# Reshaping a nanobody against NMB0681

The target is the putative sulfur carrier protein NMB0681 from Neisseria meningitidis serogroup B.

Target sequence: MNSETLDVTGLKCPLPILRAKKALAQMQQGDVLTVLATDGGAPGDFEAFCRQTGHVLLDASEQDGVFTLVVQHK

Starting nanobody, numbered sequentially along the chain: QVQLVETGGGLVQPGGSLRLSCTASGYTFSKHSMNWVRQAPGKGLEWLSGISMSGGSAYYVDSVKGRFTISRDNAKNTLYLQMNSLQPDDTAVYFCARGIRYIGGELHADYWGQGTQVTVSS

The predicted pose of the binder on its target:
Amino acid sequence: MNSETLDVTGLKCPLPILRAKKALAQMQQGDVLTVLATDGGAPGDFEAFCRQTGHVLLDASEQDGVFTLVVQHK
Amino acid sequence: QVQLVETGGGLVQPGGSLRLSCTASGYTFSKHSMNWVRQAPGKGLEWLSGISMSGGSAYYVDSVKGRFTISRDNAKNTLYLQMNSLQPDDTAVYFCARGIRYIGGELHADYWGQGTQVTVSS
């Protein structure tokens, strides 16, 4: 199980999702991608993305305007 | 100052049900997804279920799908796990957890509760 961090702070929809999709495409089942984002829509976007793709949104949080979104590759 | 307190564990017969609660304090509950994790006797930590900040999305490990339901009430700062069709191999200490991460393939969390014992036995 590999773990990677993707910093997409400062980027707006749809860029955080597109970057996460690209990163996940280079990963294998069970690998974990931690995404840092500031777009206010990011939590909802990642919920929908994970629901549609089968990836698991293991964790999501917000602190000081920064969202941390932990995605496990299906 | 972050505190997570689990309640609702106990002894049940096979096929029985329990509802676990986790009361959170010391942080803005609605700004964090939440998780249930268990540890069976002599076993490692097993992630069971997670729920989004709003409660709109829920995720489960395959072994509990259809039997367990995670939910949350952000107005009450409380996380729930409804457990149905319990079997002896569900016997474990159940933890409420925030900030799930994998480090070197091992399950970690930023914060854990003290745990609540669930025992399924005749």

Every structure and binding effect described here is computed, not measured.

## CDR1 and CDR3 along the target's strand

Trial 1 swaps binder Ser33 to Met in CDR1 and Tyr102 to Ile in CDR3. Ser33 hydrogen-bonds to target Asp59 and the backbone of Ala60, while Tyr102 rests against target Met1, Val32 and Leu58. Modelled in complex with the target, the variant is seemingly a stronger binder than the start and becomes the reference, the design on which further swaps are made.

Met33 loses the hydroxyl's hydrogen bonds but keeps the backbone pairing with Ala60 and covers the target's strand from Leu57 to Ala60. Ile102 retains target Met1 and Val32. Wider nonpolar coverage of the strand may explain the gain, though this trial cannot separate the swaps.

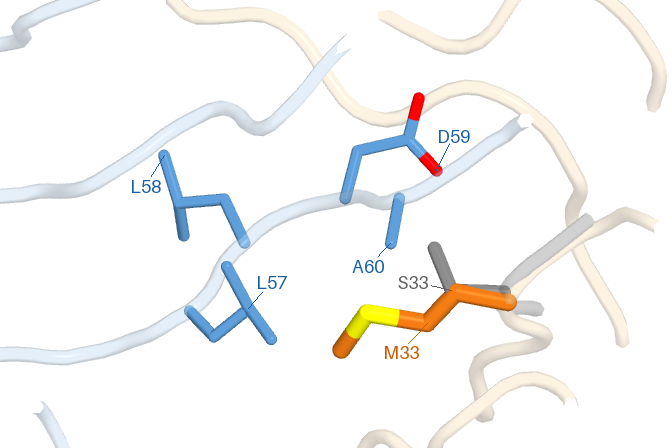
Ser33 to Met beside target Leu57 to Ala60, with the old side chain gray, the new one orange and target residues blue. The close-ups each come from a single predicted structure, whose polar contacts are dashed; the text follows the consensus of the predictions, so the two can differ.

Trial 2 swaps Ile100 to Leu and Arg101 to Phe in CDR3. Ile100 lies against target Leu58, and Arg101 forms a salt bridge with target Asp59. In terms of predicted binding, the pair is a step backward from the reference. Both new side chains only graze the strand, and binder Ile102 lets go of target Met1 and Val32. Losing that packing and the salt bridge is a plausible cause.

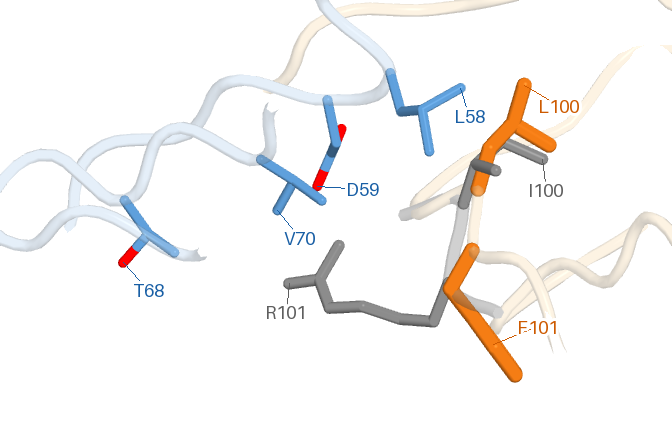
Ile100 to Leu and Arg101 to Phe, with target Leu58, Asp59, Thr68 and Val70.

Trial 3 swaps binder Met33 to Trp, Met53 to Trp and Gly99 to Tyr. Met33 covers the strand, Met53 in CDR2 meets target Pro43, Ala60 and Ser61, and Gly99 brushes target Asp59. If these swaps are applied, binding is predicted to fall sharply. The variant has no reliable placement on the target. Three added aromatic side chains may be more than this surface can accommodate.

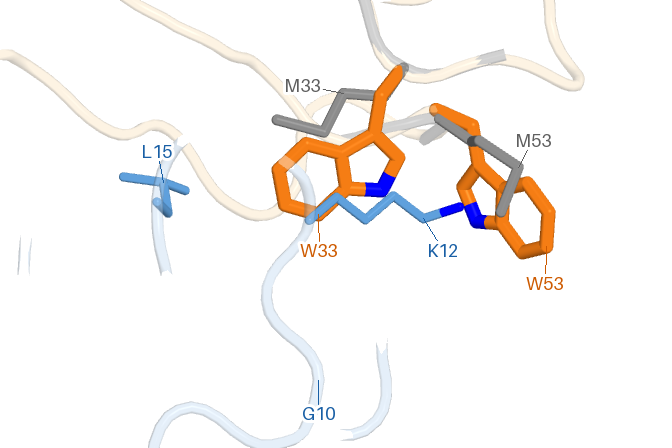
Met33 to Trp and Met53 to Trp near target Gly10, Lys12 and Leu15, with the reference overlaid on the variant's pose.

Trial 4 swaps Asp110 to Ala, at a CDR3 position with no persistent target contact. The modelled variant appears to be a stronger binder and becomes the reference. Ala110 makes no lasting contact either, so the contacts do not explain the gain.

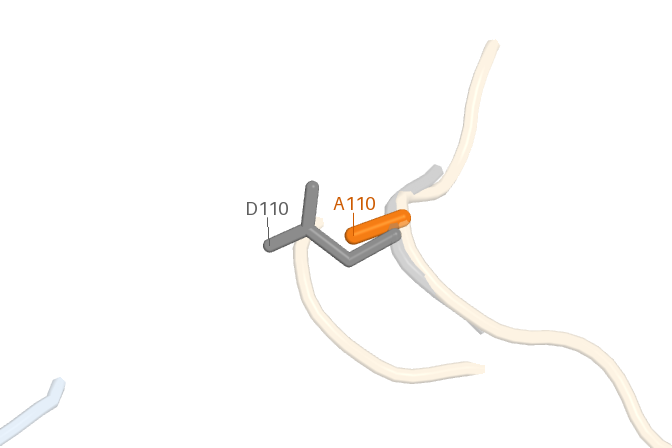
Asp110 to Ala, with no target residue near enough to draw.

Trial 5 returns binder Met33 to Ser. In this reference, the methionine lies over target Leu58, Asp59 and Ala60. For predicted binding, the reversal is a loss. Serine recovers its hydrogen bonds to Asp59 and the Ala60 backbone but does not reach Leu58. Other contacts rearrange too, yet this single swap suggests that covering the strand with a nonpolar side chain is worth more than those bonds, for which water competes.

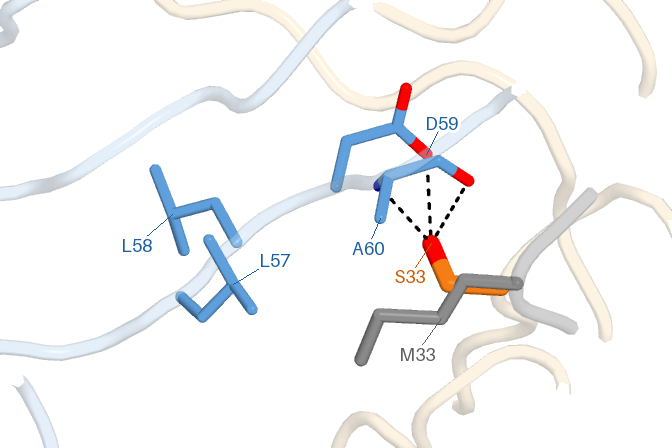
Met33 to Ser, with target Leu57, Leu58, Asp59 and Ala60.

Trial 6 swaps binder Met33 to Ile, Ile100 to Met and Ile102 to Met. Met33 covers target Leu58 to Ala60, Ile100 skims Leu58 and Asp59, and Ile102 currently leans on Leu58. With all three applied, binding is expected to go up, and this variant becomes the reference.

The pose shifts. Ile33 spans target Leu57 to Ala60 without the backbone pairing, Met100 settles on target Leu58, and Met102 reaches target Met1, Ser3 and Val32. Binder Asn35 gains a hydrogen bond to the Leu58 backbone, and framework Trp47 meets target Val56 and Leu58, while binder Lys31 and His32 release target Glu62 and Ser61. The gain may come from gathering the interface around Leu58, though no single swap can claim it.

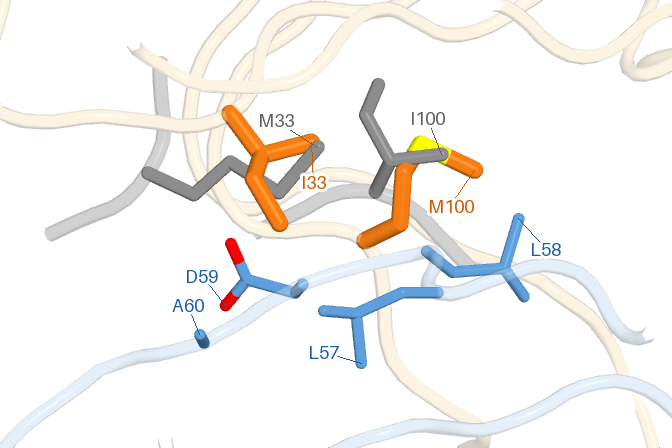
Met33 to Ile and Ile100 to Met, along target Leu57 to Ala60.

## The target's N-terminal patch and helix

Trial 7 swaps binder Met102 to Ile, where methionine touches the patch formed by target Met1, Ser3 and Val32. In the modelled complex, the variant seems no different as a binder, so the reference keeps Met102. Isoleucine touches the same residues, suggesting that this patch accepts either a straight or a branched nonpolar side chain.

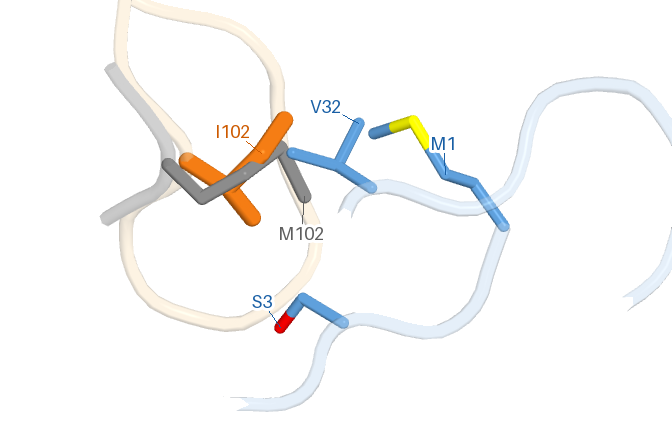
Met102 to Ile, with target Met1, Ser3 and Val32.

Trial 8 swaps Met53 to Ala and Ser57 to Ile in CDR2. Met53 now only grazes target Ala60, and Ser57 lightly touches Glu47 and Arg51 on the target's helix. In terms of predicted binding, this is a long step backward. No dependable pose emerges, and such light contacts do not explain so large a loss. Isoleucine may sit poorly beside the charged helix residues, or Met53 may support its loop.

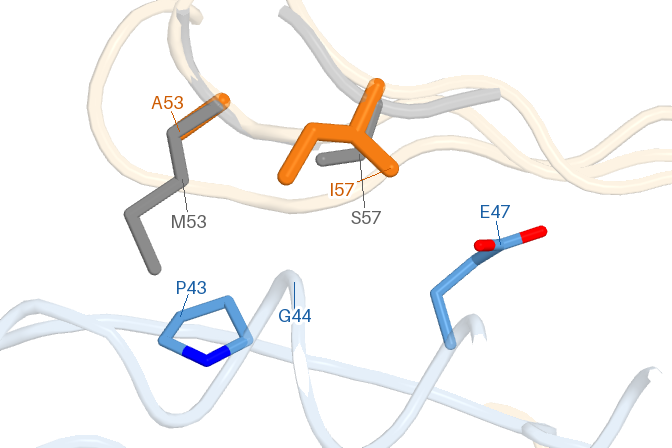
Ser57 to Ile and Met53 to Ala near target Pro43, Gly44 and Glu47, with the reference overlaid on the variant's pose.

Trial 9 swaps binder Ile33 to Arg and Met102 to Leu. Ile33 covers target Leu57 to Ala60, and Met102 sits on the N-terminal patch. If both swaps are made, binding is predicted to drop steeply, and the nanobody's position becomes uncertain. Arginine is the likelier culprit, since burying a charge is costly even with target Asp59 nearby, but Leu102 is not tested separately.

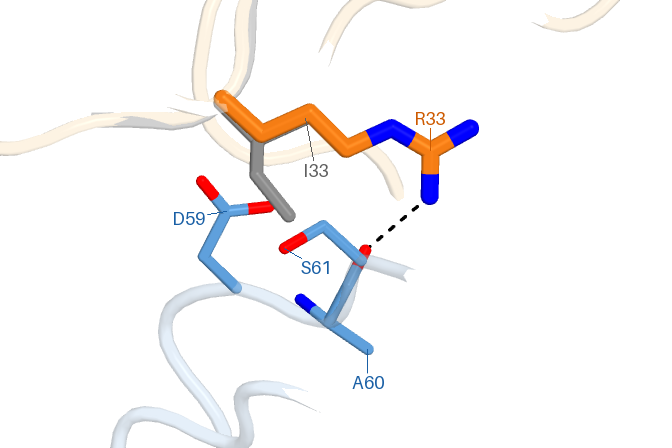
Ile33 to Arg near target Asp59, Ala60 and Ser61, with the reference overlaid on the variant's pose.

## Around target Leu58

Trial 10 swaps binder Asn35 to Ile. The asparagine hydrogen-bonds to the backbone of target Leu58. Modelled with the target, this variant looks a much weaker binder.

Ile35 makes only glancing contact with Leu58. Binder Ile33 loses target Leu57 and Leu58, and binder Tyr59 loses target Val56, while binder Lys31 and His32 return to target Glu62 and Ser61. The amide probably holds the nanobody in register on the strand. A backbone group needs a polar partner even among nonpolar side chains, and isoleucine cannot provide one.

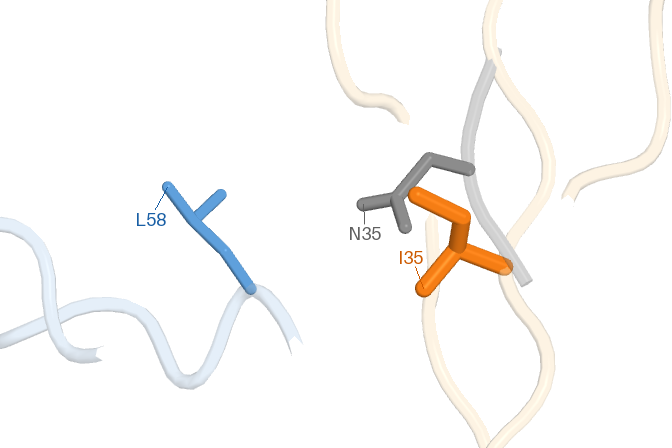
Asn35 to Ile, beside target Leu58.

Trial 11 swaps binder Met102 to Tyr, at the contact with target Met1, Ser3 and Val32. For predicted binding, this is a step down from the reference. Tyrosine keeps Met1 and Val32 but trades Ser3 for target Leu58, which binder Met100 no longer covers. The rigid ring may compete with Met100 for that surface in a way that methionine and isoleucine do not.

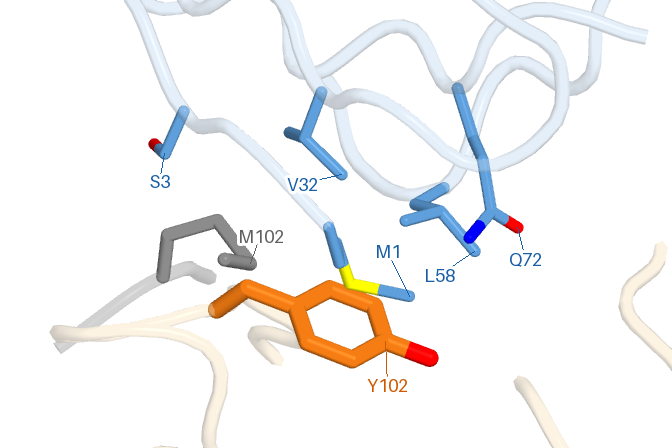
Met102 to Tyr, with target Met1, Ser3, Val32, Leu58 and Gln72.

Trial 12 swaps binder Ile33 to Pro, Asn35 to Val and Tyr59 to Leu. The first two hold the strand around target Leu58, while Tyr59 lies against target Cys50, His55 and Val56. With these swaps applied, computed binding falls a long way, and no trustworthy pose remains. Valine cannot make the amide's hydrogen bond, echoing trial 10, although proline's backbone constraint and the missing tyrosine ring could also contribute.

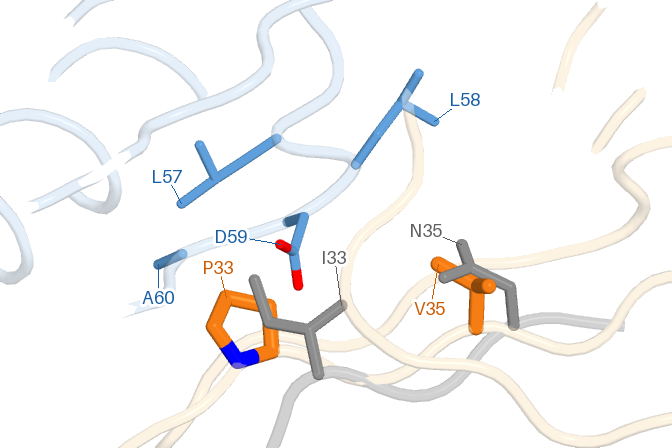
Ile33 to Pro and Asn35 to Val, along target Leu57 to Ala60.

Trial 13 swaps binder Ser57 to Tyr and Met100 to Trp. Ser57 skims target Glu47 and Arg51, and Met100 rests on target Leu58. The modelled variant is seemingly a far weaker binder and cannot be placed with confidence. Either large ring could crowd the interface.

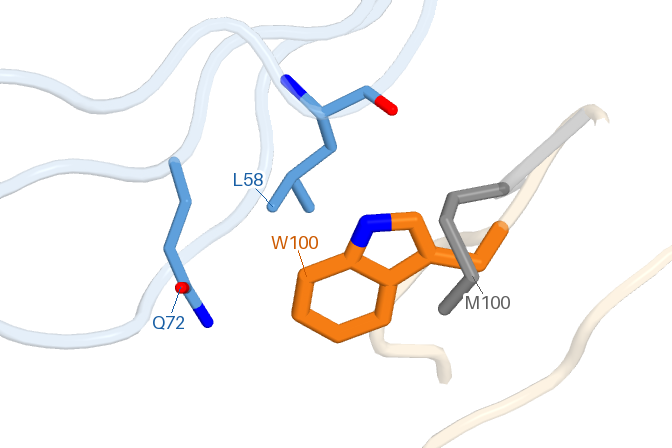
Met100 to Trp, with target Leu58 and Gln72.

Trial 14 swaps Met100 to Leu and Ile103 to Leu in CDR3. Met100 contacts target Leu58, whereas Ile103 has no consistent target partner. In predicted binding, the pair falls short of the reference. Leu100 still meets Leu58, Leu103 remains unengaged, and binder Ser57 even gains a hydrogen bond to target Glu47. The contacts leave this loss unexplained.

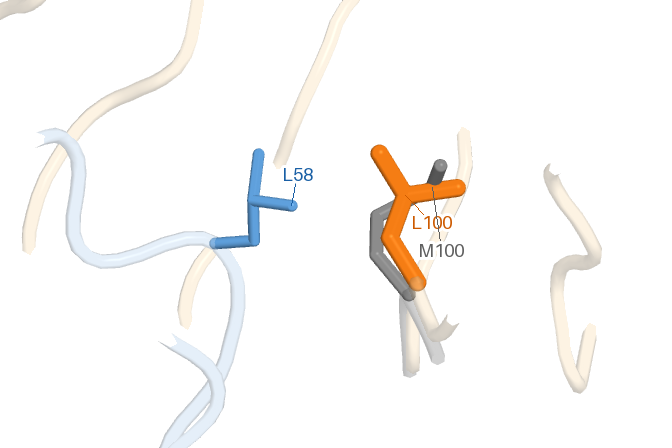
Met100 to Leu, beside target Leu58.

Trial 15 swaps binder Ile33 to Lys and Gly99 to His. Ile33 spans target Leu57 to Ala60, and Gly99 just reaches target Asp59. If both are applied, binding is expected to go down sharply. The pose is too uncertain to interpret. Lysine brings a charge to a position that seems to prefer nonpolar packing, and histidine may need room that glycine does not.

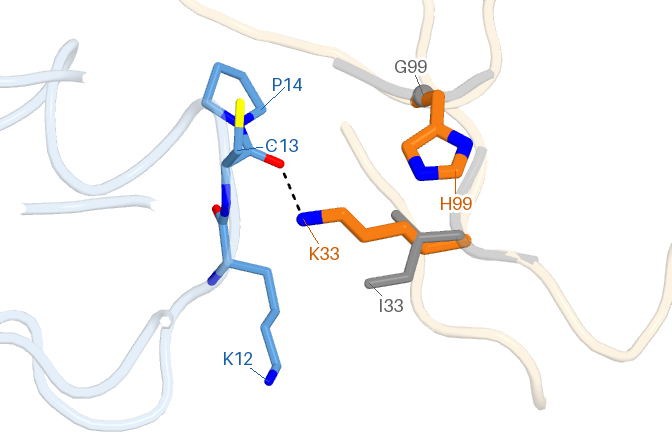
Ile33 to Lys and Gly99 to His near target Lys12, Cys13 and Pro14, with the reference overlaid on the variant's pose.

Trial 16 swaps only binder Met100 to Ile, again at the contact with target Leu58. In the modelled complex, this appears to be a weaker binder. Isoleucine keeps Leu58 and binder Arg101 gains target Thr68 and Val70, but binder Met102 loses target Ser3. Flexible, unbranched methionine may cover Leu58 while letting the rest of CDR3 settle better, which would also fit the leucine and tryptophan variants.

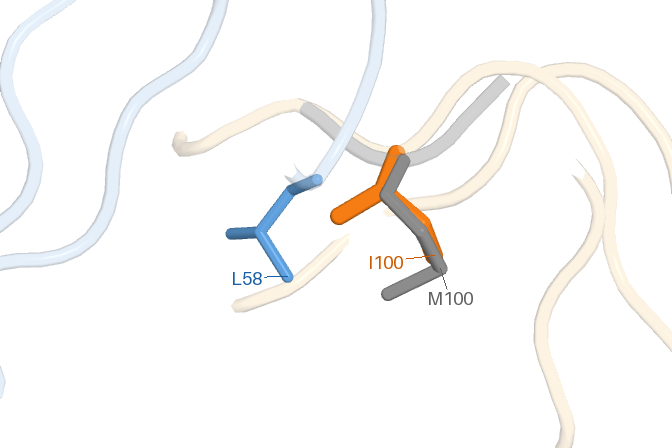
Met100 to Ile, beside target Leu58.

Trial 17 swaps binder Ile33 to Asn, Arg101 to Tyr and Leu107 to Val. Ile33 covers the strand, while Arg101 and Leu107 lightly touch target Val70 and Leu58, respectively. In terms of predicted binding, this is a large step backward, with no convincing placement on the target. A polar residue at position 33 is a reasonable suspect given trial 5, but the CDR3 swaps may share the blame.

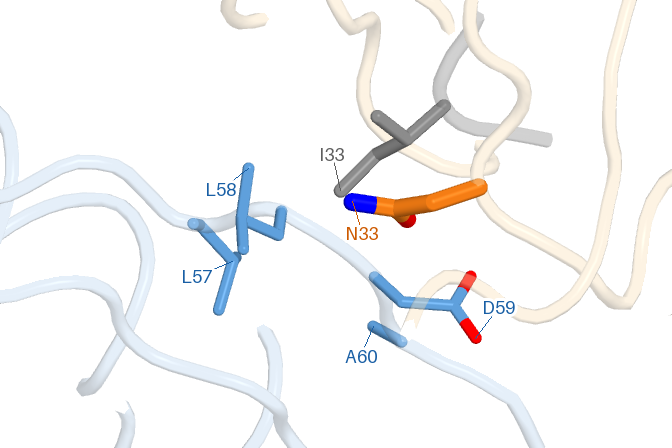
Ile33 to Asn, along target Leu57 to Ala60.

## The whole interface

The best design is the one from trial 6. Relative to the start, it carries Ser33 to Ile, Ile100 to Met, Tyr102 to Met and Asp110 to Ala. It is predicted to bind far better than the starting nanobody, with moderate confidence in the modelled interface.

Final sequence: QVQLVETGGGLVQPGGSLRLSCTASGYTFSKHIMNWVRQAPGKGLEWLSGISMSGGSAYYVDSVKGRFTISRDNAKNTLYLQMNSLQPDDTAVYFCARGMRMIGGELHAAYWGQGTQVTVSS

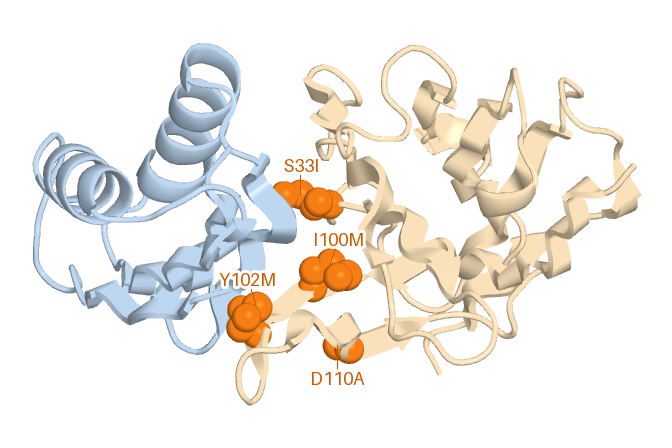
The final complex, with the target pale blue, the binder pale orange and side chains that differ from the start as orange spheres.

The predictions favor nonpolar coverage of the target's strand from Val56 to Ala60, centred on Leu58. On the binder, that means a medium-sized nonpolar residue such as Ile at 33, flexible Met at 100 and framework Trp47, with Asn35 supplying a hydrogen bond to the strand's backbone. At the edges, Met or Ile at 102 covers target Met1, Ser3 and Val32, binder Tyr59 lies against target Cys50, His55 and Val56, and binder Ser52 hydrogen-bonds to target Glu47. The roles of Trp47, Ser52 and Tyr59 rest on modelled contacts, since none is swapped alone. Ala is favored over Asp at 110 despite having no lasting target contact.

Single swaps argue against Ile at binder position 35 above all, and also against Ser at 33, Ile at 100 and Tyr at 102. Combined swaps, where blame is less certain, argue against charged residues, Asn, Pro or Trp at 33, and against added bulk at 53, 57, 99 and 100.